# Fitting an antibody to an NTF2 family protein

This site poses a problem of mixed chemistry. Aromatic and aliphatic side chains on its helices and strands lie beside loops carrying both acidic and basic groups. A binder has to cover the nonpolar surface while finding partners for any polar groups it takes out of water.

The target is a nuclear transport factor 2 (NTF2) family protein from Actinomycetes, possibly a single domain of it, and the binder is an antibody Fv. All structures and binding effects here are computed, not measured.

Target: MCEGSGTVSVLDELVRMETEGWQALTTPSGADYYDEHLTANAMMAFPFGVMGREEAVESLRAGDPWASFEISEPQVVELTDDSAILVYRASAQREGAPAYTAVMTSVFVREDGRWLLAFHQQSPT

Starting Fv: VH: EVKLEESGGGLVQPGGSMKLSCVASRFTSDNYSYNWVRQSPEKGLEWVAQINRKSLNYATHYAESVKGRFTISRDDSKSSVYLQMNNLRAEDTGIYYCTGNGHANWGQGTLVTVSA VL: DIVMTQAAPSVPVTPGESVSISCRSSKSLVSFFMEDNLYWFLQRPGQSPQLLIYRASYRASGVPDRFSGSGSGTAFTLRISRVEAEDVGVYYCMQSLYRPHTFGAGTKLELK

Here is the predicted structure of the unmutated complex.
Amino acid sequence: MCEGSGTVSVLDELVRMETEGWQALTTPSGADYYDEHLTANAMMAFPFGVMGREEAVESLRAGDPWASFEISEPQVVELTDDSAILVYRASAQREGAPAYTAVMTSVFVREDGRWLLAFHQQSPT
Amino acid sequence: EVKLEESGGGLVQPGGSMKLSCVASRFTSDNYSYNWVRQSPEKGLEWVAQINRKSLNYATHYAESVKGRFTISRDDSKSSVYLQMNNLRAEDTGIYYCTGNGHANWGQGTLVTVSA
Amino acid sequence: DIVMTQAAPSVPVTPGESVSISCRSSKSLVSFFMEDNLYWFLQRPGQSPQLLIYRASYRASGVPDRFSGSGSGTAFTLRISRVEAEDVGVYYCMQSLYRPHTFGAGTKLELK
């Protein structure tokens, strides 16, 4: 029982983290958020290959911010006390474009008491 | 559908100044980012400047070739976007388009000629 | 700056033919969110550019289905099937993933 007692579940923590990331991606400061919240060895997997930490931050820093987003159906798989997988549905829209929808997989690890994003993959729907 | 109309172009001497205007219709302008793109025979289409929507704090961005000389601004109460151009050079000559909605919408363009 | 290269400056065409126009970028245009931020525009004589294709392969509203886009990463193609006289003009590719937004030099479609 996590609610009502003042404790926060891992699911709630990671949903807050991911929501903060998406909120940052709607602003000019989105890349700065991930520059601070990615692990040193973070990677993102795509059909075209792997994007490392520096390429991911560069891609986010140079691009236009999202106009809006929505997160739904979050689920967590706790691997260890210091690692977990968050899976959720995202819907996001660029100015002048149809919404992008995908199932998102984010792997978090705890380093020095902080959750950091270690791995990310998207399955477009 | 947004409609964009540019005005303010004309003939100007090198080193002179000029201000372009773009009026947007059919949308609330504070939820819309705008760009200026220019076109010349020598350089083709060239992005010049962007001003973001209100929720992005109206952040501005400039092509390196115009930084320090050009200023993009907007007045949402008039649904208008402006480009103040100072210290104009011959290479600034071209047709200037106002664009919005991720470059989905373009005005008709206004001609700027920088010539002695 | 990302360089957008359209190798063919012009393509002569007979009405009814199909043609392809190529565009290459100096850097992958695939974003963190698996979008190819590649756009195609048509500028007809005396007109401003008109959006044809966004995100490499999606037709803009009102664009006929004889226009199609393909490619990913650094190599992109615009195909025009059954070319009509009204398709004459200059076709530009553009990337908007990185600032400055950059355009190709254009490929002029001319009637034979």

H: and L: mark the antibody's heavy and light chains, each numbered sequentially, and residues without a prefix belong to the target. Initially, CDR-L1 lays L:F32 and L:F33 against the nonpolar surface, while the heavy chain meets the loops around P65 and E95. Each trial is compared with the working design, the best one so far.

## Trial 1: L:Y98→V

L:Y98→V leaves the modelled interaction about as strong as before. The CDR-L3 tyrosine rests against A62, and valine keeps that contact, suggesting that this small patch needs neither a ring nor a hydroxyl. The working design keeps tyrosine.

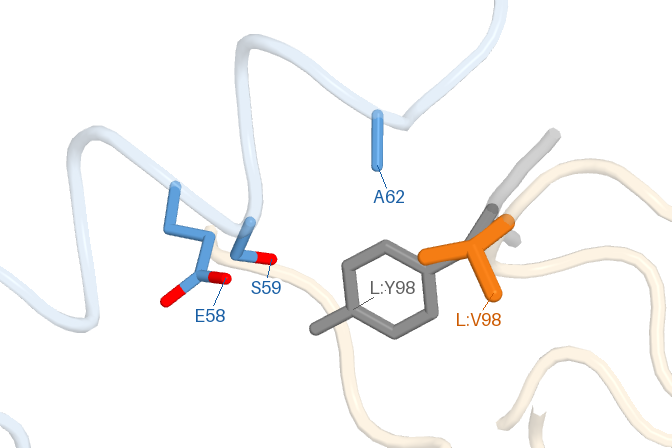
L:Y98→V near E58, S59 and A62, with the old side chain in gray, the new one in orange and target residues in blue. Here and below, any dashes link polar atoms that lie close in one sampled model; the text follows the consensus of the predictions, so the two can differ.

## Trial 2: L:F32→R

L:F32→R is predicted to destabilize the complex. Phenylalanine sits among M44, A56, L60 and H120, while its backbone hydrogen-bonds to S59 and Q122. The arginine variant cannot be placed with confidence, so its contacts are unknown. Burying a charge in such nonpolar surroundings is probably costly, and phenylalanine stays.

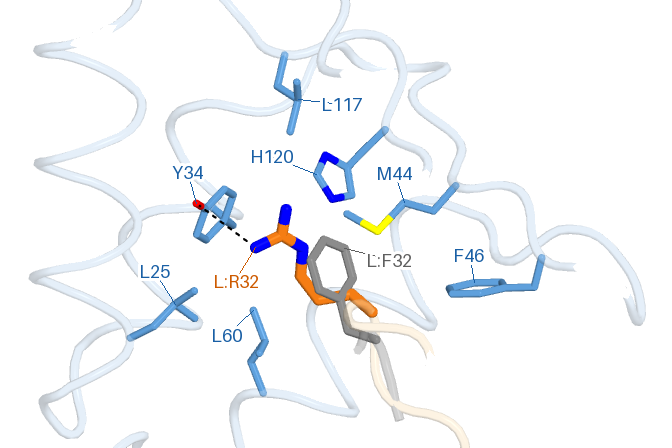
L:F32→R with L25, Y34, M44, F46, L60, L117 and H120.

## Trial 3: L:E35→P

With L:E35→P, the modelled interaction gets stronger. This CDR-L1 position gives up a salt bridge to R94 and lies against Y100 instead. Its neighbours shift too: L:V30 reaches F46 and L:F32 reaches Y34 and L117, while L:F33 leaves Y100 and Q122, and L:M34 leaves P47.

Proline restricts the backbone, so it may favor a loop shape whose nonpolar fit outweighs the lost ion pair. The swap enters the working design.

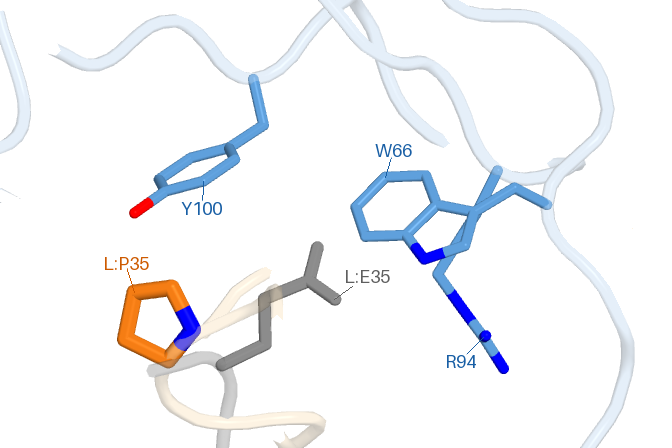
L:E35→P with W66, R94 and Y100.

## Trial 4: H:N31→G

H:N31→G weakens the modelled interaction. The CDR-H1 asparagine only grazes E95, and glycine makes no lasting contact, so the contacts explain little. Glycine's flexibility may loosen the loop that presents H:S33 to E95. Asparagine is retained.

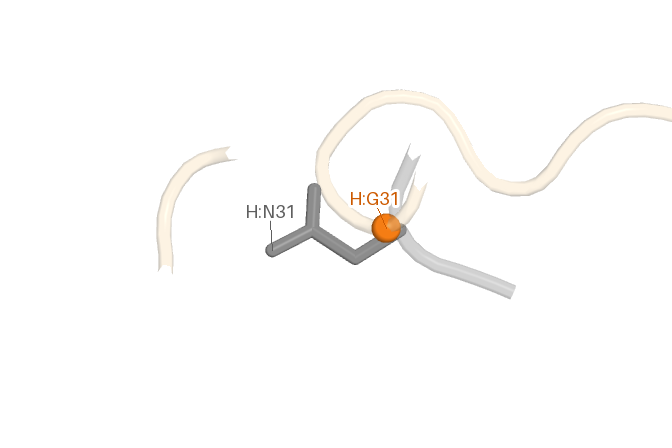
H:N31→G, with no target residue close enough to be drawn.

## Trial 5: L:V30→L/L:F33→L/L:M34→G/L:D36→I

Together, L:V30→L/L:F33→L/L:M34→G/L:D36→I make no appreciable difference to predicted stability. L:L30 touches G49 in place of F46 and F48, and L:I36 picks up F48, where the aspartate had no steady partner. L:L33 keeps L25 but trades W22, Y34 and H120 for L60, G63, R94 and a backbone hydrogen bond to W66. L:G34 loses most of methionine's packing against W66.

Gains and losses may cancel across CDR-L1, though the individual effects cannot be separated. None of these swaps is adopted here.

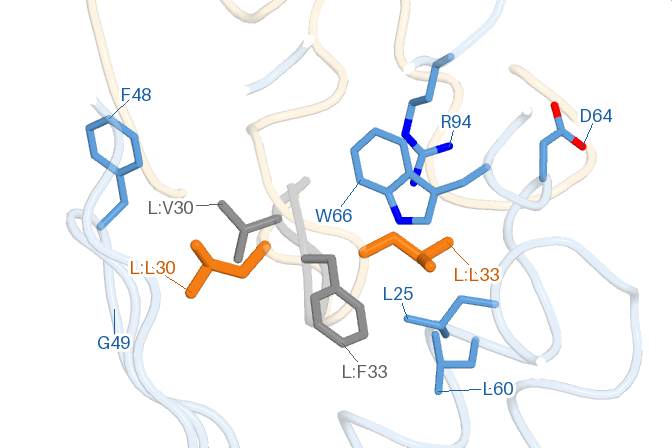
L:F33→L and L:V30→L with L25, F48, G49, L60, D64, W66 and R94.

## Trial 6: H:S33→A

The complex is predicted to be less stable with H:S33→A. Serine hydrogen-bonds to E95 through both its backbone and its side chain, whereas alanine keeps only the backbone bond. H:Y32 gains contact with E95, but this apparently cannot replace a hydroxyl donating to the carboxylate. Serine stays.

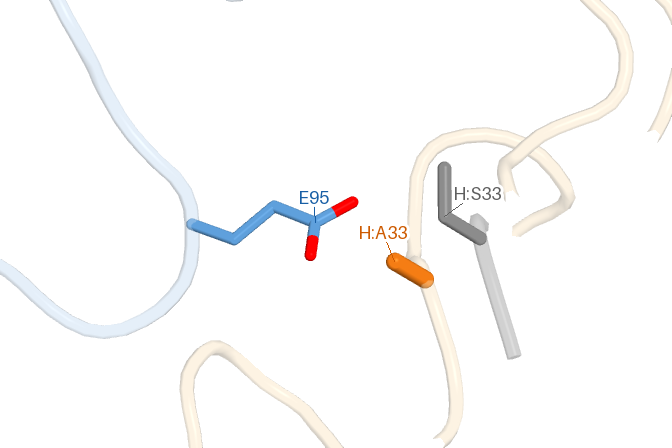
H:S33→A with E95.

## Trial 7: L:F33→M

L:F33→M has essentially no effect on the modelled interaction. Methionine preserves the packing against W22, L25 and H120, though not Y34. A flexible nonpolar chain seems able to fill this space about as well as a ring. With nothing gained, phenylalanine remains.

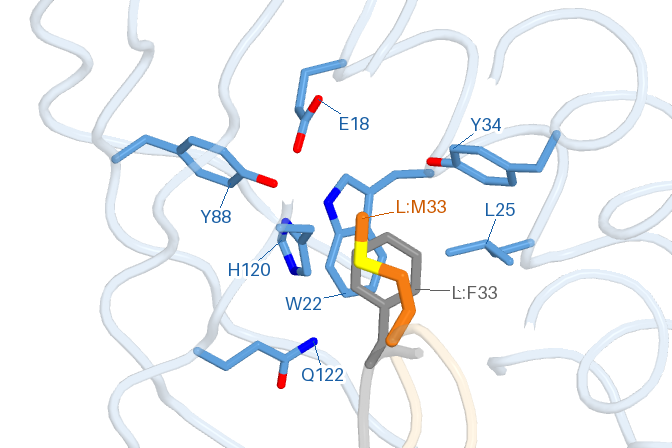
L:F33→M with E18, W22, L25, Y34, Y88, H120 and Q122.

## Trial 8: H:N101→R

Predicted stability holds level with H:N101→R. The CDR-H3 asparagine hydrogen-bonds to the backbone of G96, while arginine simply lies against that residue, and L:F32 loses touch with H120. The bonds to G96 seem to offer little net advantage in this setting. The working design is unchanged.

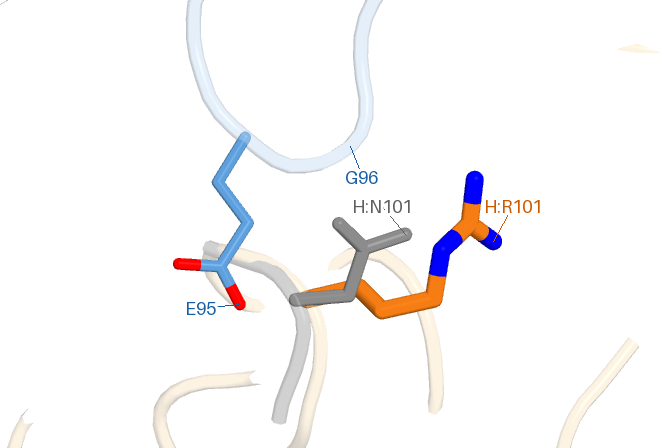
H:N101→R with E95 and G96.

## Trial 9: H:N52→W/L:V30→L/L:N37→D/L:R99→K

The combination H:N52→W/L:V30→L/L:N37→D/L:R99→K is predicted to stabilize the complex. In CDR-H2, an asparagine with no steady partner becomes a tryptophan covering P28, D64 and P65. Proline rings offer good surfaces for an aromatic face. L:D37 turns a glancing contact with R94 into a salt bridge, again giving that arginine an acidic partner.

L:L30 keeps F46 but loses F48, and L:K99 keeps the salt bridge to D64 but loses a backbone hydrogen bond with A62. The new packing and ion pair are plausible contributors, but the gain belongs to the group. All four swaps are carried forward.

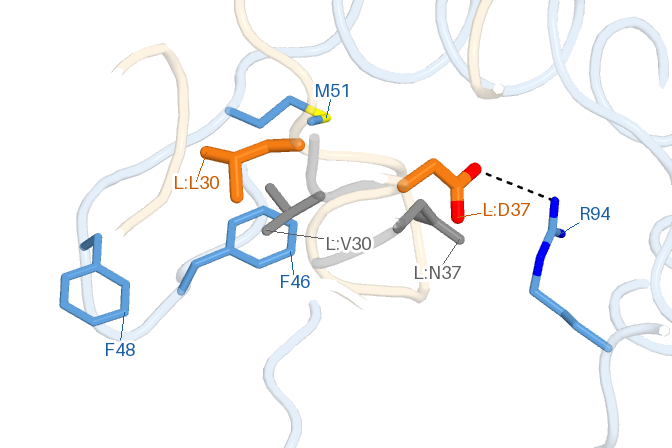
L:V30→L and L:N37→D with F46, F48, M51 and R94.

## Trial 10: H:W52→M/H:N101→S/L:F33→N/L:L97→T

With H:W52→M/H:N101→S/L:F33→N/L:L97→T, the modelled interaction gets weaker. H:M52 only brushes D64 and abandons both prolines, and H:Q50 loses its hydrogen bond to D64. L:N33 leaves W22, L25, Y34 and H120, touching L60 and hydrogen-bonding to D64, W66 and R94. H:S101 switches its hydrogen bond from G96 to E95, while L:T97 stays as peripheral as the leucine.

The new polar contacts probably fail to repay the loss of two aromatic groups, although no single swap can be blamed. The set is dropped.

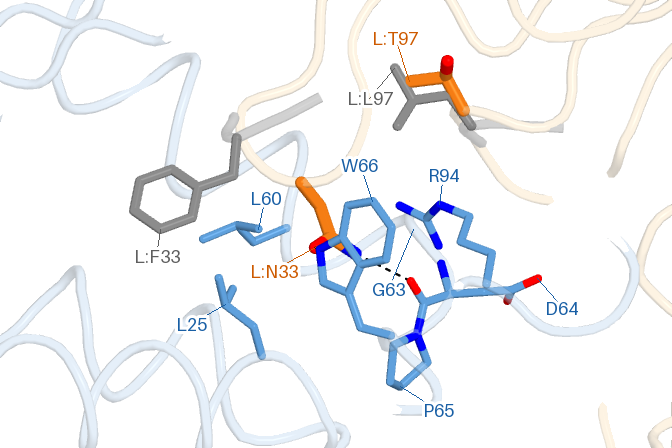
L:F33→N and L:L97→T with L25, L60, G63, D64, P65, W66 and R94, the old binder laid onto the new pose.

## Trial 11: H:W52→R

H:W52→R lowers the predicted stability of the complex. Arginine forms a salt bridge with D64, but gives up the packing on P28 and P65, and the H:Q50 hydrogen bond to D64 disappears. Since L:K99 already pairs with D64, another positive charge may be worth less than the indole's broad surface. Tryptophan is kept.

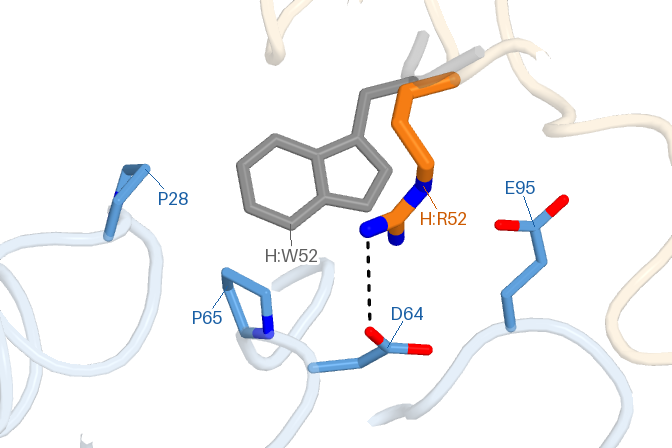
H:W52→R with P28, D64, P65 and E95.

## Trial 12: H:W52→L

H:W52→L is predicted to destabilize the complex. Leucine makes no lasting contact with the target, leaving the patch formed by P28, D64 and P65 without its cover. Nonpolar character alone appears insufficient, and the position probably needs tryptophan's reach and flat shape. The working design keeps H:W52.

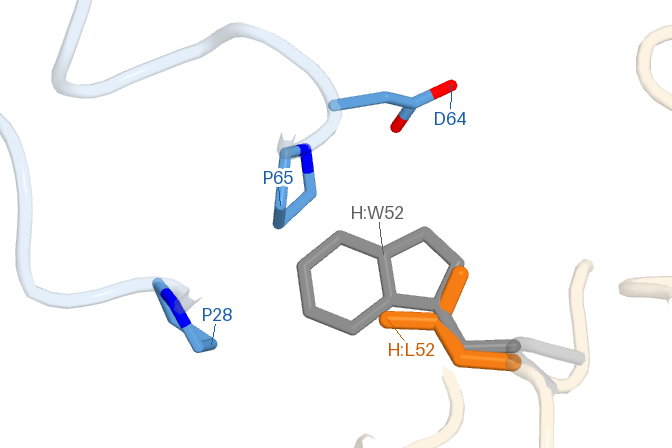
H:W52→L with P28, D64 and P65.

## Trial 13: H:A104→Q

The modelled interaction strengthens with H:A104→Q. Both alanine and glutamine only skim G96, so direct contact does not explain the gain. Nearby in CDR-H3, H:N101 exchanges its hydrogen bond to G96 for one to D64 and settles against E95. H:W52 also gains a hydrogen bond to D64.

Glutamine may act indirectly, by changing how the loop sits. It joins the working design.

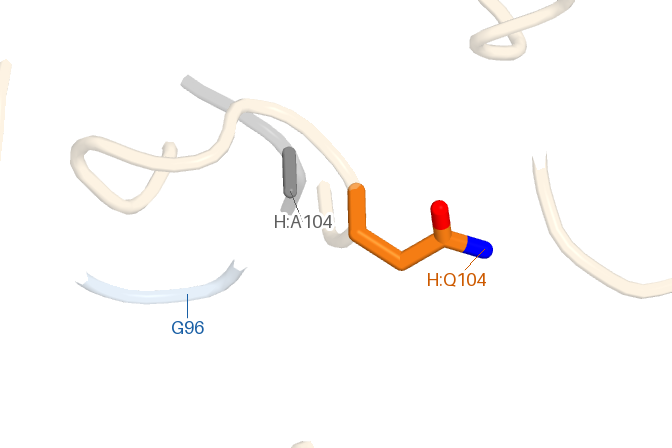
H:A104→Q with G96.

## Trial 14: H:N101→R

H:N101→R, made on this updated background, weakens the modelled interaction. Asparagine now bonds to D64 and rests against E95. Arginine loses both contacts, lying against G96 and bonding to its backbone instead.

The same swap was neutral in trial 8, when asparagine was directed at G96. The new link to D64 may be what makes it harder to replace, a reminder that a swap's effect depends on its surroundings. Asparagine stays.

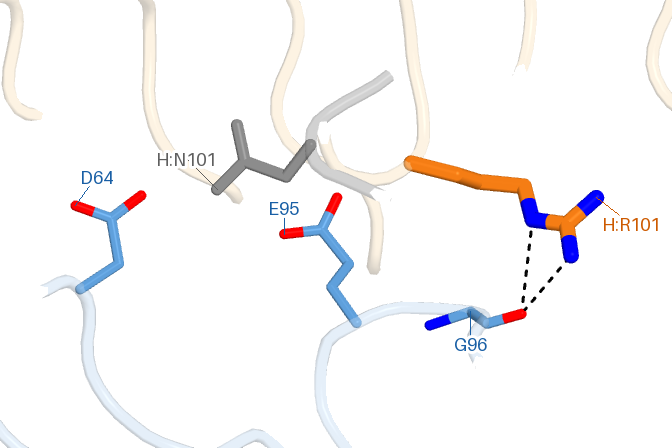
H:N101→R with D64, E95 and G96.

## Trial 15: H:L56→A

H:L56→A is predicted to destabilize the complex severely. The CDR-H2 leucine packs against P65, and alanine is too short to keep any steady contact. The penalty is larger than this modest contact would suggest. Leucine may also help H:W52 shield the proline or support the loop's shape. It is retained.

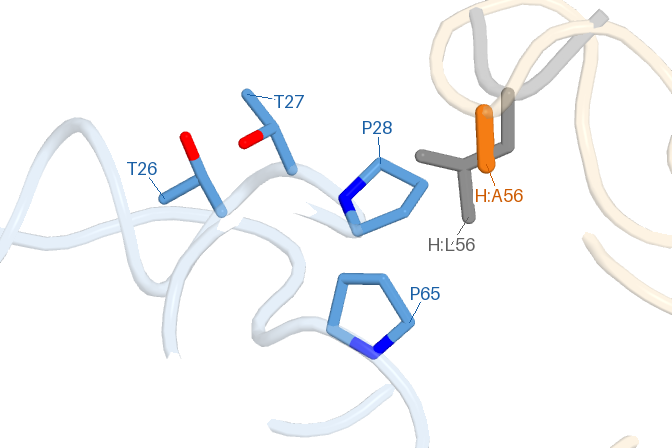
H:L56→A with T26, T27, P28 and P65.

## What the target wants from a binder

The best design is the one from trial 13, carrying H:N52→W/H:A104→Q/L:V30→L/L:E35→P/L:N37→D/L:R99→K. Its modelled interaction is far stronger than that of the starting Fv, and its interface is predicted with confidence.

Final Fv: VH: EVKLEESGGGLVQPGGSMKLSCVASRFTSDNYSYNWVRQSPEKGLEWVAQIWRKSLNYATHYAESVKGRFTISRDDSKSSVYLQMNNLRAEDTGIYYCTGNGHQNWGQGTLVTVSA VL: DIVMTQAAPSVPVTPGESVSISCRSSKSLLSFFMPDDLYWFLQRPGQSPQLLIYRASYRASGVPDRFSGSGSGTAFTLRISRVEAEDVGVYYCMQSLYKPHTFGAGTKLELK

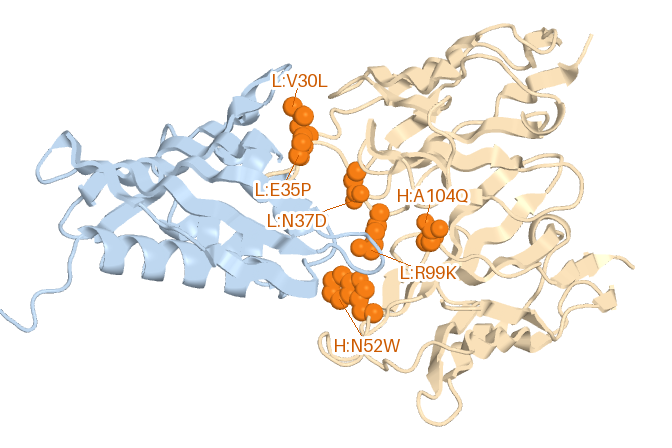
The whole final complex, with the target in pale blue, the binder in pale orange and side chains that differ from the start as orange spheres.

The predictions favor two nonpolar anchors. In CDR-L1, L:F32 sits among Y34, L38, M44, M51, A56, L60 and L117, and phenylalanine or methionine at L:33 covers W22, L25 and H120. Proline at L:35 suits this loop better than glutamate. In CDR-H2, the broad ring of H:W52 covers P28 and P65, with the bulk of H:L56 also against P65.

Around these anchors, the models favor well-placed polar groups: the H:S33 hydroxyl for E95, the H:N101 amide for D64, and glutamine at H:104, probably for an indirect role. Salt bridges join H:R53 to E95, L:K27 to E58, L:D37 to R94 and L:K99 to D64, though their separate values are untested. L:98 accepts either tyrosine or valine.

The predictions argue against a positive charge at L:32, glycine at H:31, removing the H:S33 hydroxyl, trimming H:W52 or H:L56, and placing arginine at H:52, or at H:101 once it engages D64. Where a salt bridge competes with well-fitted nonpolar packing, the models of this site favor the packing.